The target is Holliday junction resolvase.

Target sequence: MRTVRFTVPGPPKGKARARTVRTRGGQTFSYTPEGTVLYENLIKISFSQTGERPFRAEEYLRVTIMAYYPVPKSTSKKKATEMVAGYIRPAKKPDIDNVIKSILDALNGVAYHDDTQVIAVTAEKRYGAEARVEVEISEI

Starting antibody Fv, numbered sequentially along each chain: VH: QVQLVQSGAEVKKPGASVKVSCKASGYTFTSHIMHWVRQAPGQGLEWMGYIYAFLGKIKYNEKFKGKATMTSDTSASTAYMELSSLRSDDTAVYYCARDESFDNYFDYWGQGTTVTVSS VL: DIVMTQSPSTLSASVGDRVTITCKASQSIGDDLAWYQQKPGKAPKLLISDADDLESGVPSRFSGSGSGTEFTLTISSLQPDDFATYFCQQYVEPPVTFGQGTKLEIK

Co-folded model of the target and the binder:
């Protein structure tokens, strides 16, 4: 019944694993790479700019993700048209599962209480004239 | 079609300031992070920091804190870097560079701005 | 900071030669390594990302390999346009750092 749609601008990005760093004392600690933090903040603000309230904790959710990858720099006009039309798909990083993870994790406590509420996910990789990720969240 | 066009060469005296501009075109300025990288004569490349106008986030390499000030004008699709209290070892070519995908590598570079500091 | 060390500093070669440039990281960077080409008076140009992903429009004679701490850039058959300085760059964490460069010269 309720559906919220928003766009995350820029090229799709996957969630990077935490990195391990050794201190001068020989101890190690882990941290999230800054690029992952910046992209997560971009996702959160993109949802918040809709002005929509978060989904309730008891609601079952479907998430639809369309990841639009940038057309490569030296692509012919003919091939670029085929790419944007969907005849040629991006077989390149980031992998779609990593894009799904970055979107769902970033929206925890923002669009919904917990991503355990997300019962169904549909995601595709496409080329776009403008790189972006389109996200739809629906109550089932 | 992505293009980064930087301001022209500058000659300055020690103690002066300089402000370098980088005008972006061919993409949405706020959708990418803009970095600054310098290259002293005959030297390699040094990362100076970045500005991400969409979030208002700025990060400096510790080496350049207090030396460099990064700003942007989103309505003009332009990034700026100001260098203060110039010294002869600030003589370098300064590049703006676009972050491809928040990964801190650079798919497009400006043509460079030569800053010469002479006593 | 992660130190990137390139070798050799200067390489003399002839057109048609196979050339290999090495980049070594002071700690593991996974595959978060880029290669750039720079000609005199010009900005760097991105050749390779993720250690082995060739940028669109870069000739197929360029290739990259490696992971962890050791990486190579290979030019399989050197062309006149390839005489330049080459830099590697890690991007696993800020401050991002570059190798000192390898100048590839005509023999």
């Amino acid at each position: 019944m309720r559906t919220v749609r928003f766009t995350v601008p820029g090229p799709p990005k996957g969630k990077a694993r935490a990195r391990t760093v050794r201190t001068r004392g020989g101890q190690t600690f882990s941290y999230t790479p800054e690029g992952t933090v910046l992209y997560e903040n971009l996702i959160k603000i993109s949802f918040s700019q809709t002005g929509e309230r978060p989904f309730r904790a008891e609601e079952y959710l479907r998430v639809t993700i369309m990841a639009y990858y940038p057309v490569p720099k030296s692509t012919s006009k003919k091939k670029a048209t085929e790419m944007v039309a969907g005849y040629i798909r991006p077989a390149k990083k980031p992998d779609i599962d990593n894009v799904i993870k970055s979107i769902l994790d970033a929206l925890n406590g923002v669009a919904y209480h917990d991503d355990t509420q997300v019962i169904a996910v549909t995601a595709e990789k496409r080329y776009g004239a403008e790189a972006r990720v389109e996200v739809e969240i629906s109550e089932i | 079609q992505v293009q980064l066009v930087q301001s022209g060469a500058e000659v300055k005296k020690p103690g002066a300031s300089v402000k370098v501009s980088c005008k972006a075109s061919g993409y949405t300025f706020t959708s990418h992070i803009m970095h600054w990288v310098r290259q002293a004569p005959g030297q390699g490349l040094e990362w100076m920091g970045y500005i991400y106008a969409f979030l208002g986030k700025i990060k400096y390499n510790e080496k350049f804190k207090g030396k460099a000030t990064m700003t942007s004008d989103t309505s003009a699709s332009t990034a700026y870097m100001e260098l203060s209290s110039l010294r002869s070892d600030d003589t370098a070519v300064y590049y703006c560079a676009r972050d491809e995908s928040f990964d801190n590598y650079f798919d497009y570079w400006g043509q460079g701005t030569t800053v010469t500091v002479s006593s | 900071d992660i130190v990137m060390t390139q070798s050799p500093s200067t390489l003399s070669a002839s057109v048609g030669d196979r050339v290999t440039i090495t980049c070594k990281a002071s700690q593991s960077i996974g595959d978060d390594l880029a290669w750039y080409q720079q000609k005199p008076g010009k900005a760097p140009k991105l050749l390779i990302s993720d250690a082995d992903d060739l940028e669109s429009g870069v000739p197929s004679r360029f290739s990259g390999s490696g992971s962890g701490t050791e990486f190579t850039l290979t030019i399989s058959s050197l062309q006149p346009d390839d005489f330049a300085t080459y830099f590697c760059q890690q991007y696993v964490e800020p401050p991002v750092t570059f190798g000192q460069g390898t100048k590839l010269e005509i023999k």

All structures and binding outcomes described here are computed predictions, and none has been measured.

## Heavy Phe54His

Heavy Phe54His is predicted to be harmless, performing about as well as the starting design, which serves as the template. In CDR-H2, Phe54 rests against Leu42 and Ile45, hydrophobic residues on a target helix. The smaller, more polar histidine ring keeps the contact with Leu42 and loses the one with Ile45. This suggests that reaching Ile45 from here matters little. The template keeps phenylalanine.

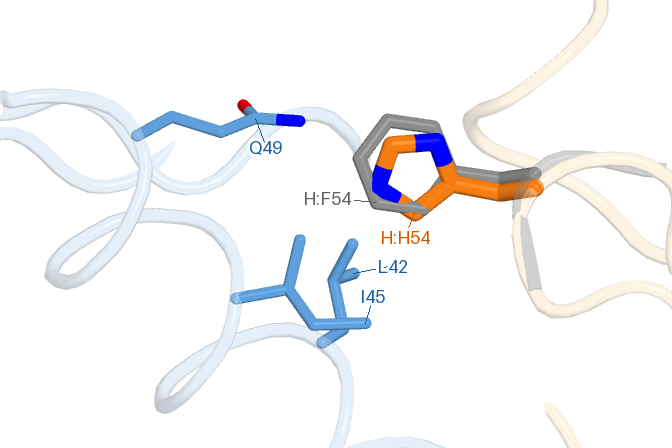
Heavy Phe54His is shown beside target Leu42, Ile45 and Gln49, with the old side chain in gray, the new one in orange and the target residues in blue. Here and below, any dashes link polar atoms that lie close in one sampled model; a bond that most other predictions lack is treated as absent in the text.

## Heavy Tyr108Phe

The predicted effect of heavy Tyr108Phe is negative. Tyr108, at the end of CDR-H3, lies against Lys73 in a target loop. The mutation removes only a hydroxyl group, yet the mutant cannot be placed reliably on the target, so there are no new contacts to compare. The hydroxyl may help position the ring or its loop, but the cause is uncertain. Tyrosine stays.

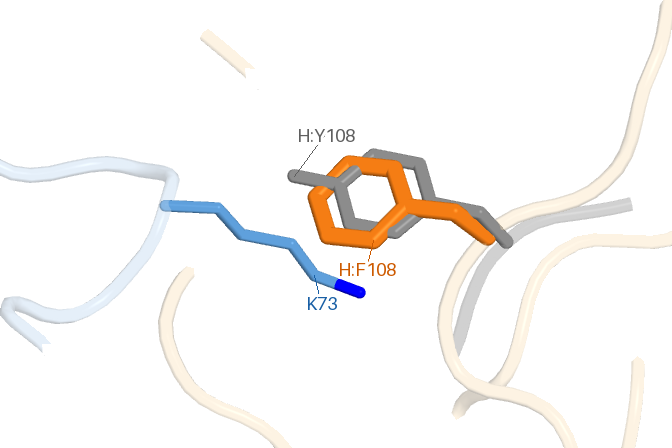
Heavy Tyr108Phe is shown with target Lys73.

## Heavy Asn104Phe

Heavy Asn104Phe is predicted to be very helpful. The original asparagine in CDR-H3 makes no consistent contact with the target. Phenylalanine settles against Glu34, Gly35 and Leu38 on the target helix, and light Pro94 also gains a contact with Glu34.

Because glycine has no side chain, it leaves room on a helix surface for a flat ring, while neighboring side chains supply carbon atoms to lean on. Covering this patch probably accounts for the large gain. The mutant becomes the template.

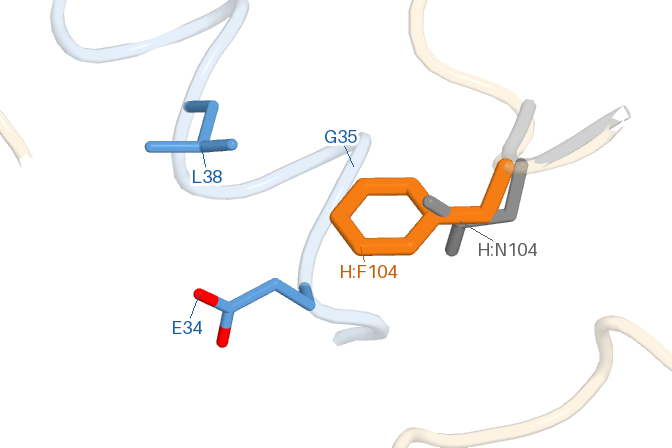
Heavy Asn104Phe is shown with target Glu34, Gly35 and Leu38.

## Heavy Ser31Asn/Phe104Arg

For heavy Ser31Asn/Phe104Arg, the predicted effect is strongly negative. In the template, Ser31 of CDR-H1 only grazes target Pro9, Gly10 and Pro11, whereas heavy Phe104 covers the patch around target Gly35. The mutant yields no trustworthy model of the complex.

Arginine might seem a natural partner for nearby target Glu34, but it puts a flexible, charged chain where a hydrophobic ring fits well. That exchange is a plausible cause, although its effect cannot be separated from that of Ser31Asn. Neither mutation is kept.

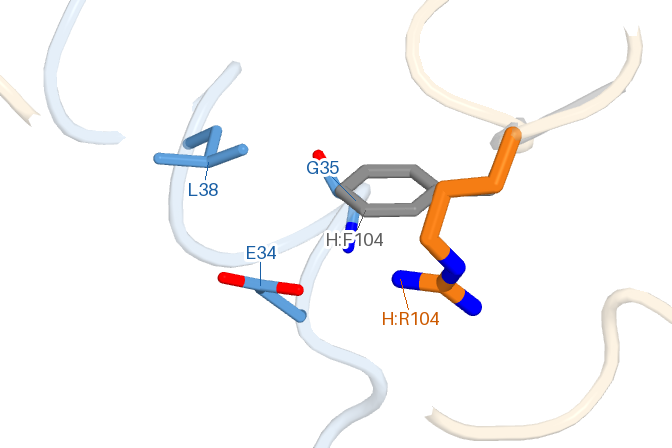
Heavy Phe104Arg is shown with target Glu34, Gly35 and Leu38.

## Heavy Asp103Lys/light Tyr91Arg

The mutant heavy Asp103Lys/light Tyr91Arg is predicted to be very harmful. Heavy Asp103 in CDR-H3 forms a salt bridge with target Lys13, while light Tyr91 in CDR-L3 has no stable target contact. With both mutations, the antibody is modelled in a different pose, where the lysine touches target Gly109 and the arginine hydrogen bonds to that residue's backbone.

Reversing the charge opposite Lys13 would turn attraction into repulsion, which could disfavor the original pose. The light mutation may contribute too, and both are dropped.

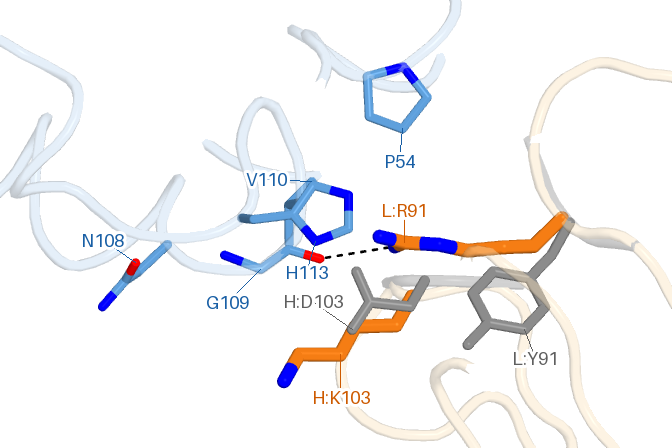
Heavy Asp103Lys/light Tyr91Arg is shown near target Asn108, Gly109 and Val110, with the old binder overlaid on the new pose.

## Light Asp53Tyr

Light Asp53Tyr has a neutral predicted effect. Neither aspartate nor tyrosine engages the target consistently from this CDR-L2 position. Even a substantial change in size and charge can pass unnoticed when the side chain has no partner, and that seems to be the case here. The template is unchanged.

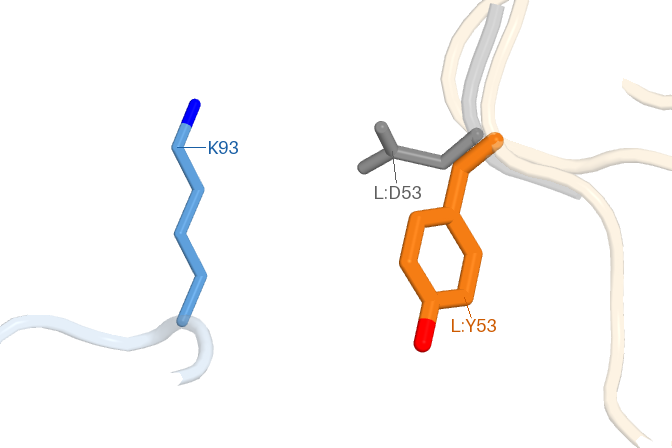
Light Asp53Tyr is shown with target Lys93.

## Heavy Leu55Phe

Heavy Leu55Phe is predicted to be harmful. Leu55 in CDR-H2 sits against Asn41 and Ile45 of the target helix. Phenylalanine retains these contacts and adds target Leu42, but nearby heavy Lys57 loses its contact with target Leu38. The bulkier, stiffer ring may shift the way the loop meets the helix, so that a local gain carries a cost next door. Leucine is retained.

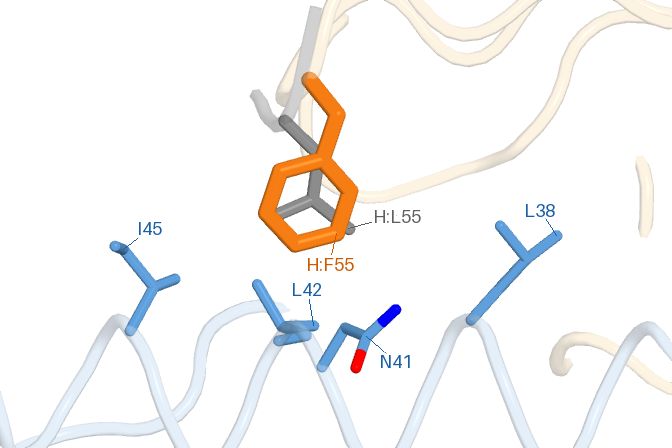
Heavy Leu55Phe is shown with target Leu38, Asn41, Leu42 and Ile45.

## Light Val92Gln

The mutation light Val92Gln is predicted to be harmless but brings no gain. Valine in CDR-L3 leans on Arg19 in a target strand, and glutamine does the same. The contact apparently accepts either a short hydrophobic side chain or a longer polar one. The template keeps valine.

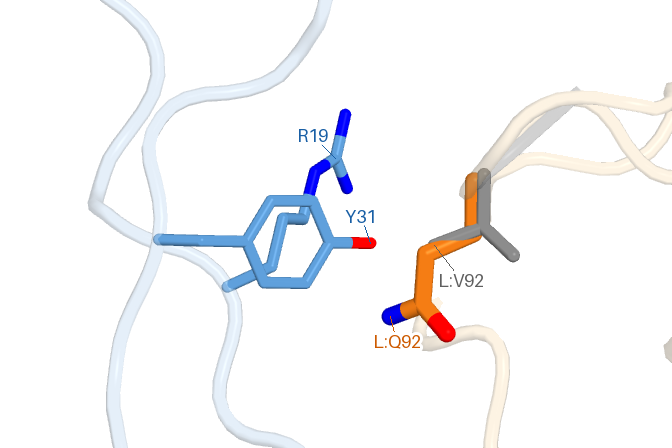
Light Val92Gln is shown with target Arg19 and Tyr31.

## Heavy Phe54Gln

With heavy Phe54Gln, the predicted effect is positive. In the current template, Phe54 touches target Pro9 and Leu42, and glutamine preserves both contacts. The differences lie elsewhere: heavy Leu55 now reaches target Leu42, while heavy Phe102 loses touch with target Gly35 and Leu42.

These shifts do not clearly explain the improvement. Together with the neutral histidine mutant, however, the result suggests that position 54 does not need a large hydrophobic ring, and flexible glutamine may let its neighbors settle more comfortably. This mutant is the new template.

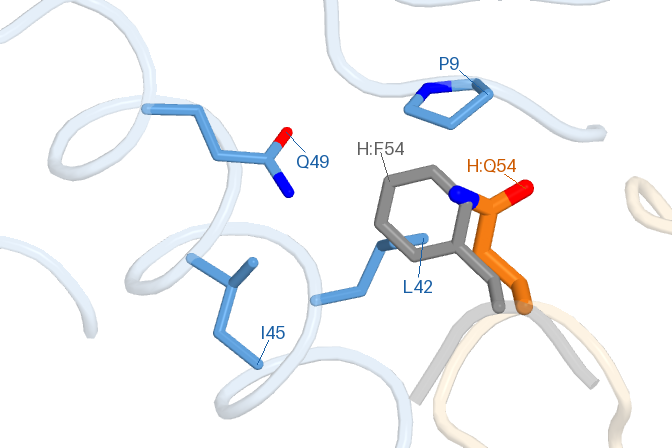
Heavy Phe54Gln is shown with target Pro9, Leu42, Ile45 and Gln49.

## Heavy Ser101Tyr

Heavy Ser101Tyr is predicted to be very harmful. The small CDR-H3 serine sits against target Pro11. Tyrosine keeps that contact and extends to target Pro70, and heavy Phe102 regains target Gly35. However, heavy Ile33 loses contact with target Leu38, and light Ser56 loses a hydrogen bond to the backbone of target Lys73.

Losses on both antibody chains suggest that the large ring pushes the partners out of alignment. The mutation is discarded.

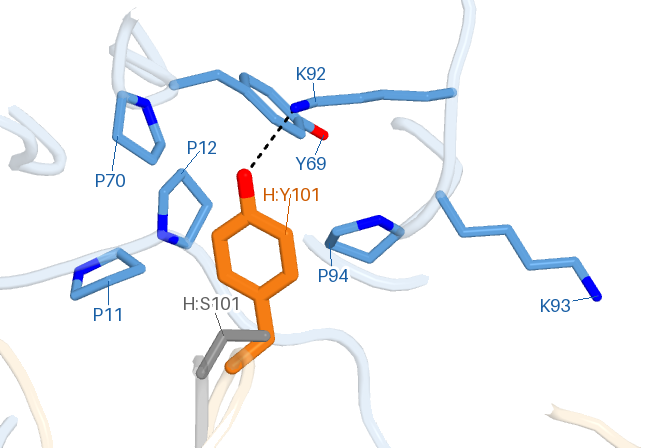
Heavy Ser101Tyr is shown among target residues including Pro11, Pro12, Tyr69 and Pro70.

## Heavy Asp107Tyr

The predicted effect is negative for heavy Asp107Tyr. Asp107 in CDR-H3 makes a backbone hydrogen bond with target Lys73, whereas tyrosine simply lies against that lysine. Heavy Glu100 gains a salt bridge to Lys73 and heavy Phe102 recovers target Gly35, but heavy Ser101 comes away from target Pro11.

Aspartate may support a loop shape that the added contacts cannot make up for. It remains in the template.

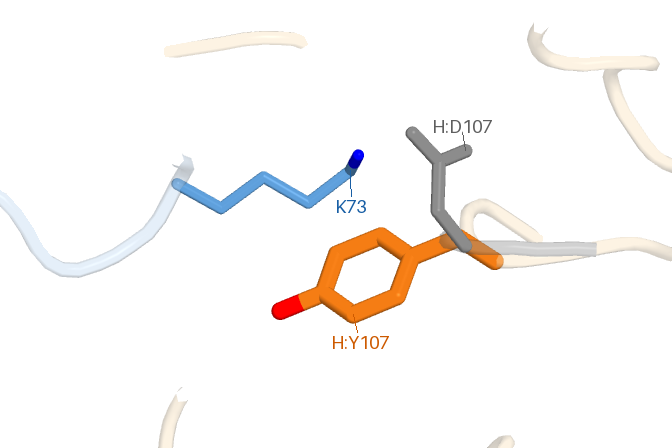
Heavy Asp107Tyr is shown with target Lys73.

## Light Asp50Gln

Light Asp50Gln is predicted to be harmless, with no real change in either direction. The CDR-L2 aspartate only brushes target Lys93, as does glutamine. Opposite charges near one another need not form a useful salt bridge, and this pair seems to contribute little. The mutation is not carried forward.

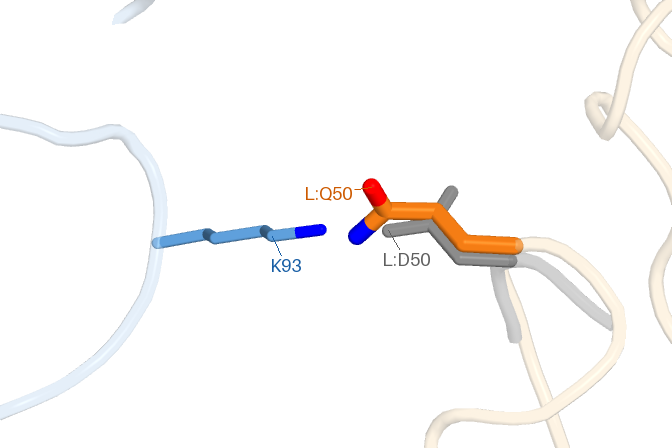
Light Asp50Gln is shown with target Lys93.

## Heavy His32Tyr/Ile58Thr

Together, the mutations heavy His32Tyr/Ile58Thr are predicted to be helpful. Position 32 in CDR-H1 rests on target Pro11 both before and after, while position 58 in CDR-H2 has no persistent target contact in either form.

Tyrosine often stacks well against proline and may offer a better surface than histidine. Threonine could instead act indirectly through the shape of CDR-H2. Neither mutation is tested alone, so the credit belongs to the pair, and both enter the template.

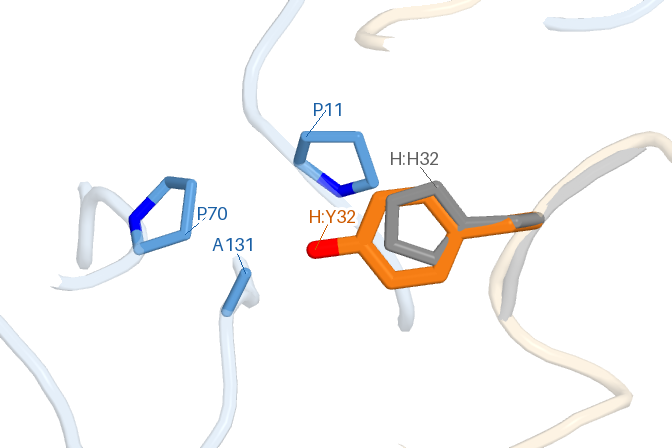
Heavy His32Tyr is shown with target Pro11, Pro70 and Ala131.

## Heavy Ser101Met

Heavy Ser101Met has a negative predicted effect. In this template, Ser101 touches target Pro11 and hydrogen bonds to the backbone of target Pro12. Methionine spreads across the target's Pro11, Pro12, Tyr69 and Pro94, but gives up the hydrogen bond.

As with tyrosine, a larger side chain touches more of the target and fares worse. The position appears to suit a small residue that can approach the target backbone closely. Serine stays.

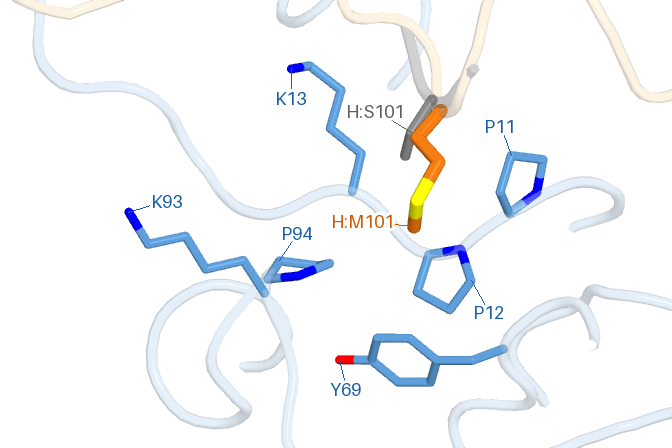
Heavy Ser101Met is shown among target residues including Pro11, Pro12, Tyr69 and Pro94.

## Light Ser56Tyr

For light Ser56Tyr, the predicted effect is neutral. The CDR-L2 serine hydrogen bonds to the backbone of target Lys73. Tyrosine trades this for a contact with target Pro72 and a hydrogen bond to target Lys79. The old and new interactions seem roughly equal in value, and the template keeps serine.

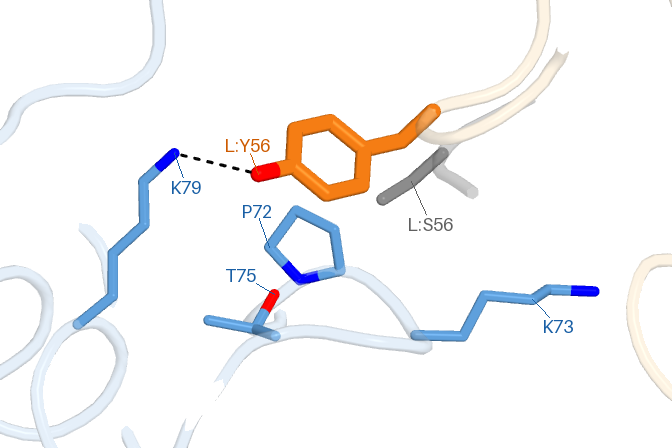
Light Ser56Tyr is shown with target Pro72, Lys73, Thr75 and Lys79.

## The resulting design

The best design carries heavy His32Tyr/Phe54Gln/Ile58Thr/Asn104Phe with an unchanged light chain. Relative to the starting antibody, the predicted effect is strongly positive.

Final sequence: VH: QVQLVQSGAEVKKPGASVKVSCKASGYTFTSYIMHWVRQAPGQGLEWMGYIYAQLGKTKYNEKFKGKATMTSDTSASTAYMELSSLRSDDTAVYYCARDESFDFYFDYWGQGTTVTVSS VL: DIVMTQSPSTLSASVGDRVTITCKASQSIGDDLAWYQQKPGKAPKLLISDADDLESGVPSRFSGSGSGTEFTLTISSLQPDDFATYFCQQYVEPPVTFGQGTKLEIK

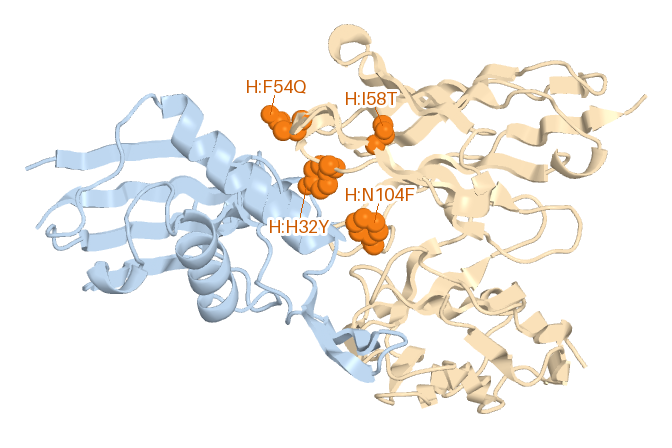
The whole final complex is shown with the target in pale blue, the antibody in pale orange and the side chains that differ from the start as orange spheres.

## What this target wants from a binder

The predictions favor an interface carried mainly by the heavy chain. On the target helix, they favor phenylalanine at heavy 104 over Glu34 and Gly35, with heavy Tyr50 and Lys59 offering Glu34 a hydrogen bond and a salt bridge. Nearby, glutamine at heavy 54 and leucine at heavy 55 each do better than phenylalanine.

Along the target loop from Pro11 to Lys13, the favored arrangement has aromatic rings at heavy 32 and 102, a small serine at heavy 101 and a negative charge at heavy 103. The support for heavy Tyr32 comes only in combination with Thr58. At target Lys73, heavy Asp107 and Tyr108 are both worth preserving. Light positions 50, 53, 56 and 92 tolerate the substitutions tried but gain nothing from them.

The predictions argue against added bulk at heavy 55, 101 and 107 and, on the evidence of double mutants, against positive charge at heavy 103 or 104. They reward a new ring where it covers open helix surface, and tend to penalize extra contacts that displace existing ones.